# Designing a nanobody against the ribonuclease VapC

The target is the bacterial ribonuclease VapC: MKAYVLDTNVFVAAFRSDIGGSRQVLEAARARRFDLLLSVPLMLEYESVLTRPEHLAASRASKEDVSAVLDELASVGKRVELMIRTRPRLPDPNDWMVLETAINGRADAIVTFNDRDFRPVATRFRCSVVRPGEVIRGLAEETE

The starting binder is a 112-residue nanobody: EVQLVESGGGLVQAGGSLRLSCVASGITLSSPKLAWYRQPPGNERDWVATILLFVTTYADSVKGRFTVSRDNAKNTLYLQMNSLEPEDTATYYCWDDFNQIWGQGTLVTVSS

Computed backbone of the complex, before any changes:
């Protein structure tokens, strides 16, 4: 079973439309087709970003809708305790929660649309960086 | 070019079941939020059920009897209606909340 951490931009995309396969990745996580790695700080980051006024407006979701989706994913996800605090220098300081969860959880990959920012740091920790479409193609090959 | 077409309506006896389908054509169903509404004869259009990603919500009048689901491979939204009552008689509409598009509707008649 592959273990993945999802960057917040995968959630943002999934709430707006299915561009790039993001909705399918969330559905696959909910269906436990891979181990979704989560940490408390990362879940708080997801909620904080998804409930920004501009994101709620774009998704036409309420704060309650966001909470319900995140609660459902938390019910199937694998909890990661953050024991190693790297605080790496990433272009977006909010991305360190994603990286720390991946390192502490021994993720096979970080799933993101922002792969160029993650790849230099993630490879130091033997963690791949993939886009949502790559995850979906990999899952389709397993069921074919 | 998104087009929503409902089907599966018809005449059914009270206590019976129907499954409604809403097919998107022209493009993939990209909206994370889809819904079913119904319009009883001579009345306003009422909300029935919503699916947002994989979270479903229902009007109190249908909770436990109706189930909304989607099949991404078939580009289709479903409404499974069980234990139908005469009060469920209405034209049922599919709604794409993100694109703000209605389907044309499918008539469900529940006889006593």
């Amino acid at each position: 079973m592959k273990a993945y951490v999802l960057d917040t931009n995968v959630f943002v995309a999934a709430f707006r439309s299915d561009i790039g396969g993001s909705r399918q990745v969330l559905e696959a996580a909910r269906a436990r087709r891979f181990d979704l790695l989560l940490s408390v700080p990362l879940m708080l980051e997801y909620e904080s970003v998804l409930t920004r006024p501009e994101h709620l407006a774009a998704s036409r979701a309420s704060k309650e809708d966001v909470s319900a989706v995140l609660d459902e994913l938390a019910s199937v996800g694998k909890r990661v305790e953050l024991m190693i605090r790297t605080r790496p220098r990433l272009p977006d300081p909010n991305d360190w929660m994603v990286l720390e969860t991946a390192i502490n959880g021994r993720a096979d990959a970080i799933v993101t649309f922002n792969d160029r920012d993650f790849r230099p740091v993630a490879t130091r920790f033997r963690c791949s960086v993939v886009r949502p479409g790559e995850v979906i193609r990999g899952l389709a090959e397993e069921t074919e | 070019e998104v087009q929503l077409v409902e089907s599966g309506g018809g005449l059914v006896q009270a206590g019976g079941s129907l499954r409604l389908s809403c097919v998107a054509s022209g493009i993939t169903l990209s909206s994370p939020k889809l819904a079913w509404y119904r319009q009883p004869p001579g009345n306003e259009r009422d909300w029935v059920a919503t699916i947002l990603l994989f979270v479903t919500t229902y009007a109190d009048s249908v909770k436990g009897r109706f189930t909304v689901s989607r099949d991404n491979a078939k580009n289709t939204l479903y409404l499974q209606m069980n234990s139908l009552e005469p009060e469920d008689t209405a034209t049922y509409y599919c709604w794409d909340d993100f694109n703000q598009i209605w389907g044309q509707g499918t008539l469900v008649t529940v006889s006593s």

The site is mostly helical. It includes the target's hydrophobic Ala14, Phe15, Leu26, Ala68, Val69 and Leu73, along with charged residues such as Arg16, Arg23, Glu27, Arg30, Asp65 and Glu72, and a loop bearing Arg60. In the starting model, the nanobody's CDR1 lies by Phe15 and Arg16, CDR2 rests against the helices, and CDR3 reaches Arg16 and Arg60. Nanobody residues are numbered sequentially along the chain, not by an antibody scheme.

Every structure and ranking here comes from prediction, and no affinity has been measured. Each round makes one mutation in the running best and is judged against it.

Round 1. P32F, in CDR1, ranks lower than the starting design. The binder's Pro32 sits against the target's Phe15 and Arg16. Phenylalanine keeps Phe15 but trades Arg16 for Arg23 and Ala61. Other contacts shift too: the binder's Leu53 leaves the target's Ala14, and its Lys33 and Asn72 lose hydrogen bonds, though Ser31 gains one to the target's Arg23. A large ring in place of compact, rigid proline probably changes how the loop sits. Pro32 stays.

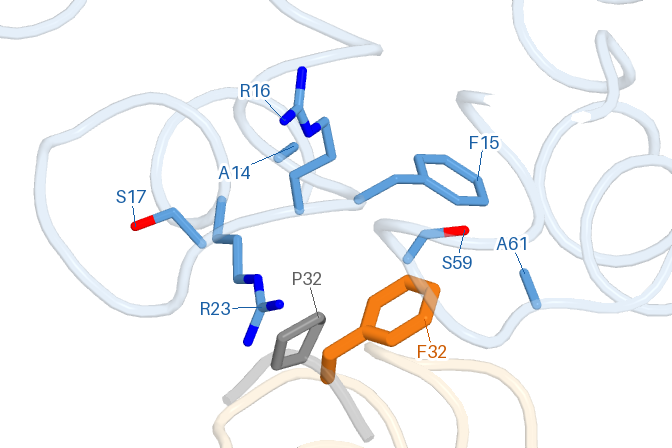
P32F near the target's Phe15, Arg16, Arg23 and Ala61, with the old side chain in gray, the new one in orange and target residues in blue. These views use one predicted model apiece and draw its polar contacts as dashes; the text counts only contacts that most of the models share.

Round 2. D97N, in CDR3, ranks better. The binder's Asp97 lies against the target's Arg60, forming a salt bridge and a hydrogen bond from its own backbone. Asparagine gives these up and hydrogen-bonds to the backbone of Arg60 instead. The binder's Phe98 gains a backbone hydrogen bond to that arginine, while Lys33 loses its bond there. An amide can donate a hydrogen bond where a carboxylate cannot, which may matter more here than a charge pair. D97N joins the running best.

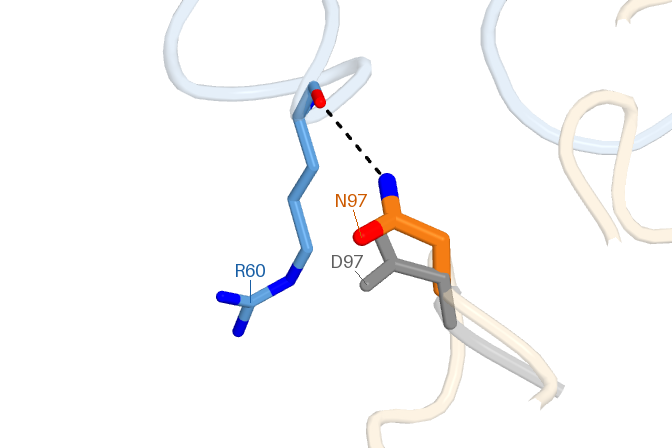
D97N beside the target's Arg60.

Round 3. N97G is computed to be unfavorable. Without a side chain, binder position 97 only grazes the target's Arg60. Its hydrogen bond disappears, as does the one from neighboring Phe98. The binder's Gln100 picks up a bond to Arg60, apparently too little to compensate, and glycine may also loosen the loop. Asn97 is kept.

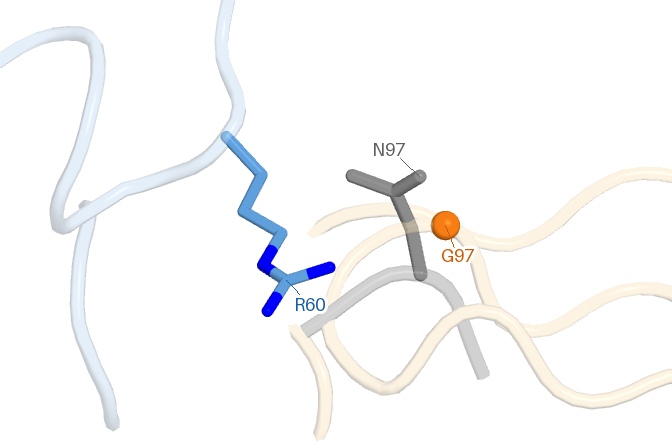
N97G with the target's Arg60.

Round 4. V55Y, in CDR2, ranks far worse. The binder's Val55 rests on Ala68, Val69 and Glu72, along one face of a target helix. Tyrosine is much larger yet touches only Ala68. A short, branched side chain seems to fit this surface in a way that the long aromatic one cannot, and valine remains.

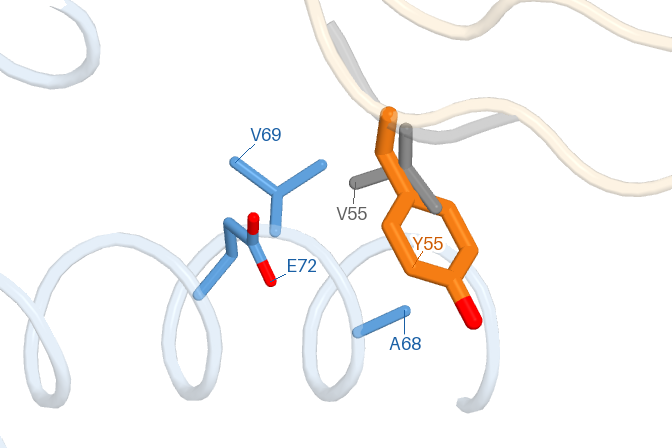
V55Y next to the target's Ala68, Val69 and Glu72.

Round 5. F54V, also in CDR2, ranks higher. The binder's Phe54 lies between target helices, touching Leu26, Glu27 and Arg30 on one side and Val69, Glu72 and Leu73 on the other. Valine keeps all of these except Val69. The contacts alone do not explain the gain, though a smaller hydrophobic group might fill the space with less crowding. The running best now carries F54V and D97N.

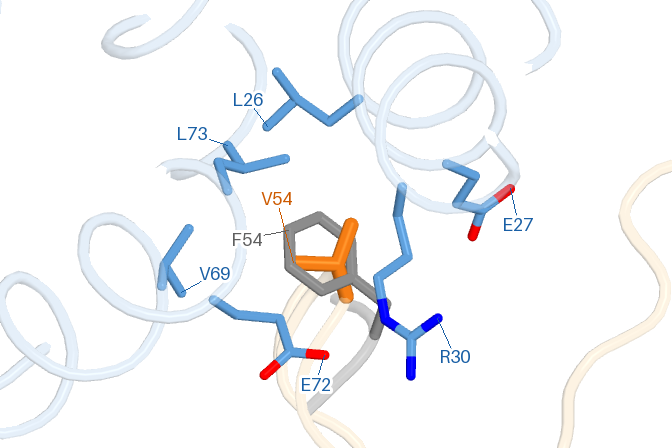
F54V among the target's Leu26, Glu27, Arg30, Val69, Glu72 and Leu73.

Round 6. With L53E, the design ranks far lower. The binder's Leu53, in CDR2, nestles among the target's Ala14, Phe15, Arg23 and Val69. The glutamate variant cannot be placed on the target reliably, so it has no contacts to compare. Burying a charge among mostly nonpolar groups is a likely problem, even with an arginine nearby. The mutation is dropped.

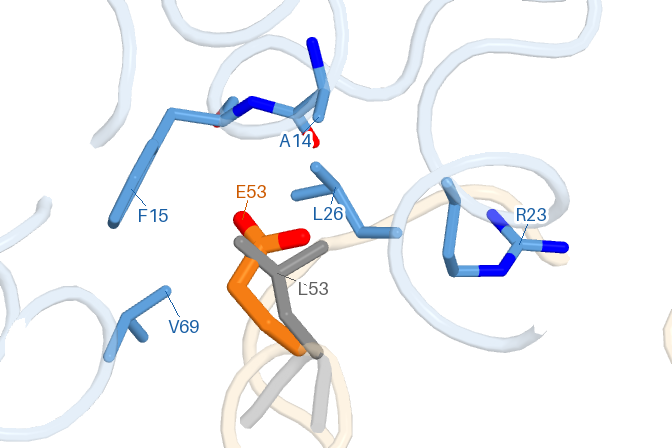
L53E laid onto the earlier design's pose, near the target's Ala14, Phe15, Arg23, Leu26 and Val69.

Round 7. F98N, in CDR3, is computed to be favorable. The binder's Phe98 leans on the target's Arg16, Ser17 and Ser59. Asparagine replaces that packing with hydrogen bonds to the backbones of Phe15 and Ser59, and keeps the bond from its own backbone to Arg60. Elsewhere, the binder's Pro32 reaches the target's Ala14, and its Leu52 reaches Phe15. A small polar residue seems better suited than a ring to this patch of accessible backbone. F98N is carried forward with the two earlier gains.

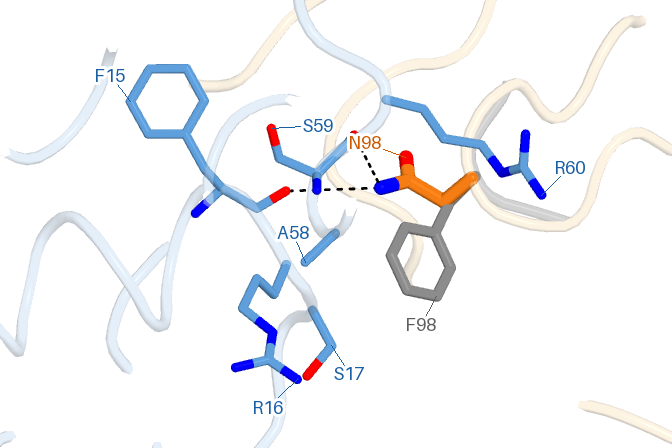
F98N beside the target's Phe15, Arg16, Ser17, Ser59 and Arg60.

Round 8. P32T ranks far worse. In the running best, the binder's Pro32 touches the target's whole stretch from Ala14 to Ser17. Threonine keeps Phe15 and Ser17 and adds a hydrogen bond to the Phe15 backbone, but loses Ala14 and Arg16. The binder's Leu52 also slips off Phe15, while Asn98 gains a bond to the Arg16 backbone. Taken with round 1, this suggests that proline's shape and stiffness count for more than extra hydrogen bonds. Proline is retained.

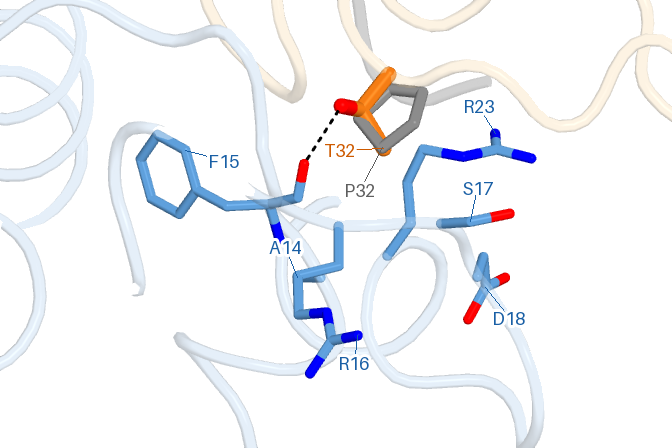
P32T along the target's Ala14, Phe15, Arg16 and Ser17.

Round 9. N97G, this time with Val54 and Asn98 in place, ranks lower. The binder's Asn97 bonds to the backbone of the target's Arg60, whereas glycine makes no consistent contact. The binder's Asn98 now rests against Arg60 and Ser30 gains a hydrogen bond to Arg23, but Pro32 loses the target's Ala14 and Ser17, and Leu52 loses Phe15. A polar neighbor at 98 does not appear to make the amide at 97 dispensable, so it stays.

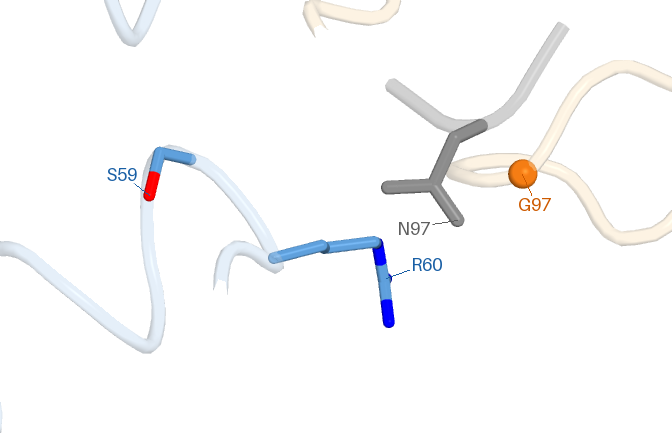
N97G near the target's Ser59 and Arg60.

Round 10. N97D, a return to the starting residue, is computed to be unfavorable. Aspartate loses the hydrogen bond to the backbone of the target's Arg60 and does not recover its original salt bridge, leaving it without a stable partner. The surrounding contacts shift just as in round 9. Asparagine has now outranked both aspartate and glycine in two backgrounds, which points to a role for its amide. The running best is unchanged.

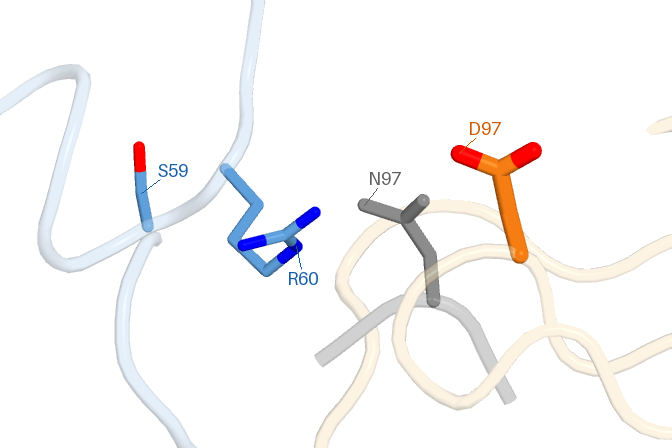
N97D near the target's Ser59 and Arg60.

Round 11. N98S ranks about level with the running best. Serine preserves the hydrogen bonds that the binder's Asn98 makes with the target's Ser59 and Arg60, but not the one with Phe15, which therefore looks optional. The binder's Pro32 and Leu52 shed the same contacts as in rounds 9 and 10, so those losses alone probably do not explain the earlier drops. With no clear gain, Asn98 stays.

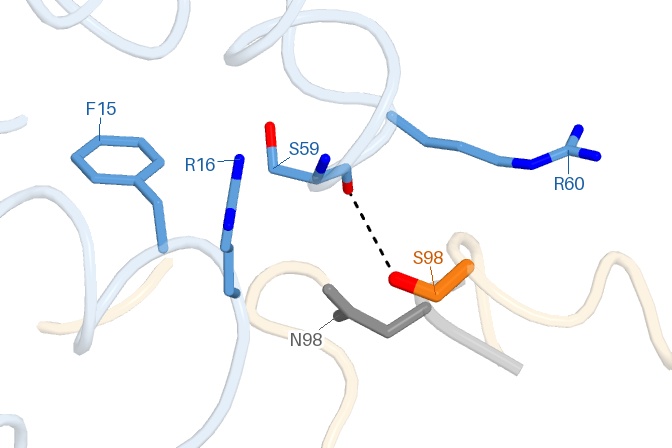
N98S with the target's Phe15, Arg16, Ser59 and Arg60.

Round 12. L53S is computed to be strongly unfavorable. Where the binder's leucine fits against the target's Ala14, Phe15, Arg23 and Val69, serine just brushes Leu26 and Val69. The binder's Pro32, Leu52 and Arg70 lose some packing as well. Serine is uncharged, so the charge in round 6 is probably not the whole story: this pocket seems to need filling with nonpolar atoms. Leucine remains.

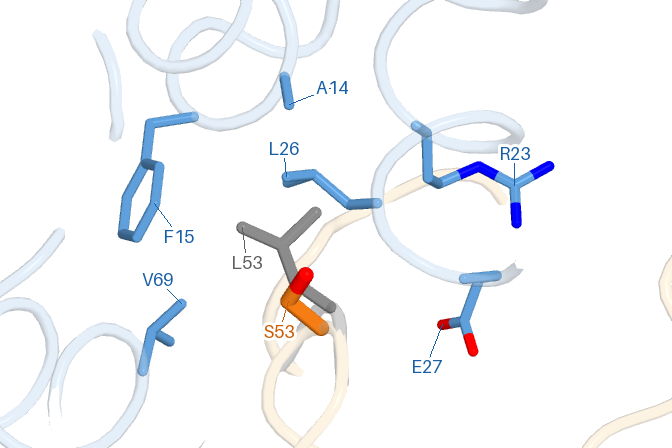
L53S among the target's Ala14, Phe15, Arg23, Leu26 and Val69.

Round 13. L52E, in CDR2, ranks far lower. The binder's Leu52 touches the target's Phe15, Asp65 and Val69, and with glutamate there the prediction settles on no dependable arrangement of the complex. The mutation would put a negative charge beside Asp65 and remove a hydrophobic partner for the other two, either of which could be responsible. It is not kept.

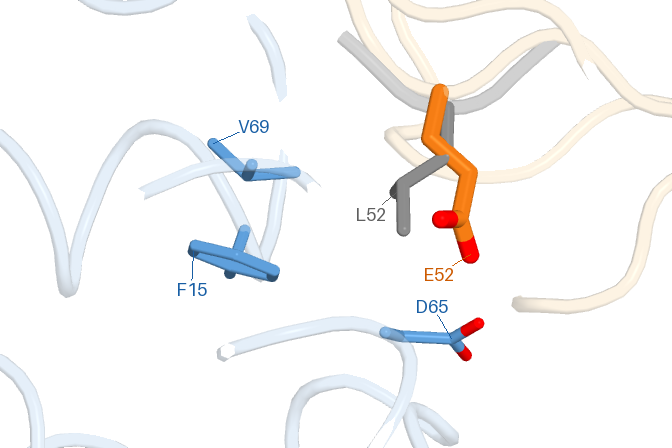
L52E laid onto the earlier design's pose, beside the target's Phe15, Asp65 and Val69.

Round 14. L53F ranks far worse. Like leucine, phenylalanine reaches the target's Phe15, Arg23 and Val69, but it misses Ala14. Around it, the binder's Pro32 also loses Ala14, Leu52 loses Phe15 and Val54 loses Glu72. Being hydrophobic is evidently not enough, and the ring may be too bulky to let its neighbors settle. Leu53 is kept.

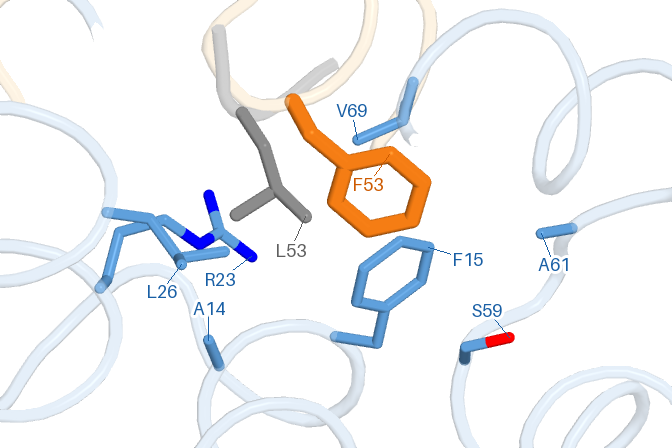
L53F near the target's Ala14, Phe15, Arg23 and Val69.

Round 15. L53V ranks worse, though by less than the other replacements at this position. Valine holds on to the target's Phe15 and Val69 but lacks leucine's contacts with Ala14 and Arg23, and the binder's Pro32 and Leu52 again lose some packing. It seems to offer suitable chemistry with too little reach, so leucine stays.

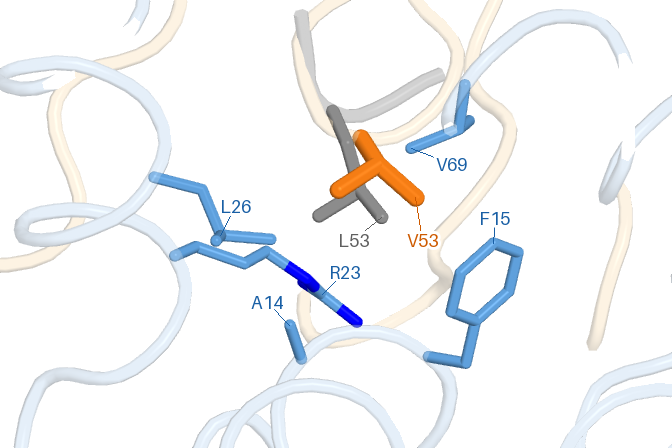
L53V near the target's Ala14, Phe15, Arg23 and Val69.

The best design overall is the one from round 7, carrying F54V, D97N and F98N. It ranks far higher than the start, and its interface is predicted with confidence.

Its sequence is: EVQLVESGGGLVQAGGSLRLSCVASGITLSSPKLAWYRQPPGNERDWVATILLVVTTYADSVKGRFTVSRDNAKNTLYLQMNSLEPEDTATYYCWDNNNQIWGQGTLVTVSS

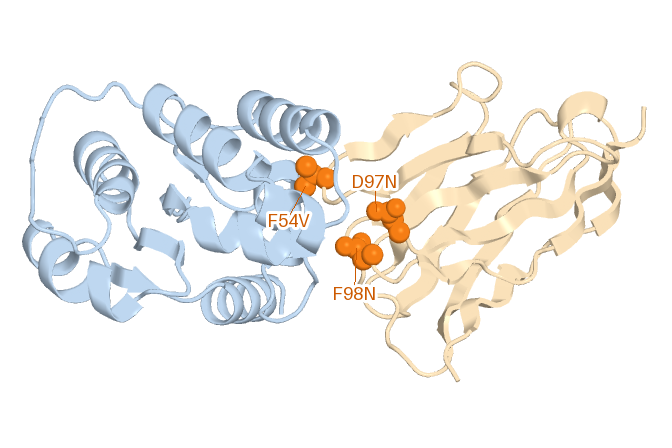
The final complex, with the target in pale blue, the binder in pale orange and the side chains that differ from the start as orange spheres.

For this target, the predictions favor a closely fitted aliphatic core in CDR2. The binder's Leu52 and Leu53 cover the target's Phe15 and Val69, with position 53 preferring leucine to smaller, larger and charged alternatives. Valine is favored over the aromatic residue tested at both 54, between the helices, and 55, on the helix face. In CDR1, proline is preferred at 32, against the target's Ala14 to Ser17.

In CDR3, the predictions favor small, neutral, polar side chains that hydrogen-bond to the target's backbone around Ser59 and Arg60: asparagine at 97, and asparagine or serine at 98. The binder's Lys33 also pairs with the target's Asp65, and its framework Asn72 bonds to Arg23 and Glu27, although neither was mutated to test its worth. The choices predicted to be unfavorable are aromatic rings at 32, 53, 54, 55 and 98, acids at 52, 53 and 97, threonine at 32, serine or valine at 53, and glycine at 97.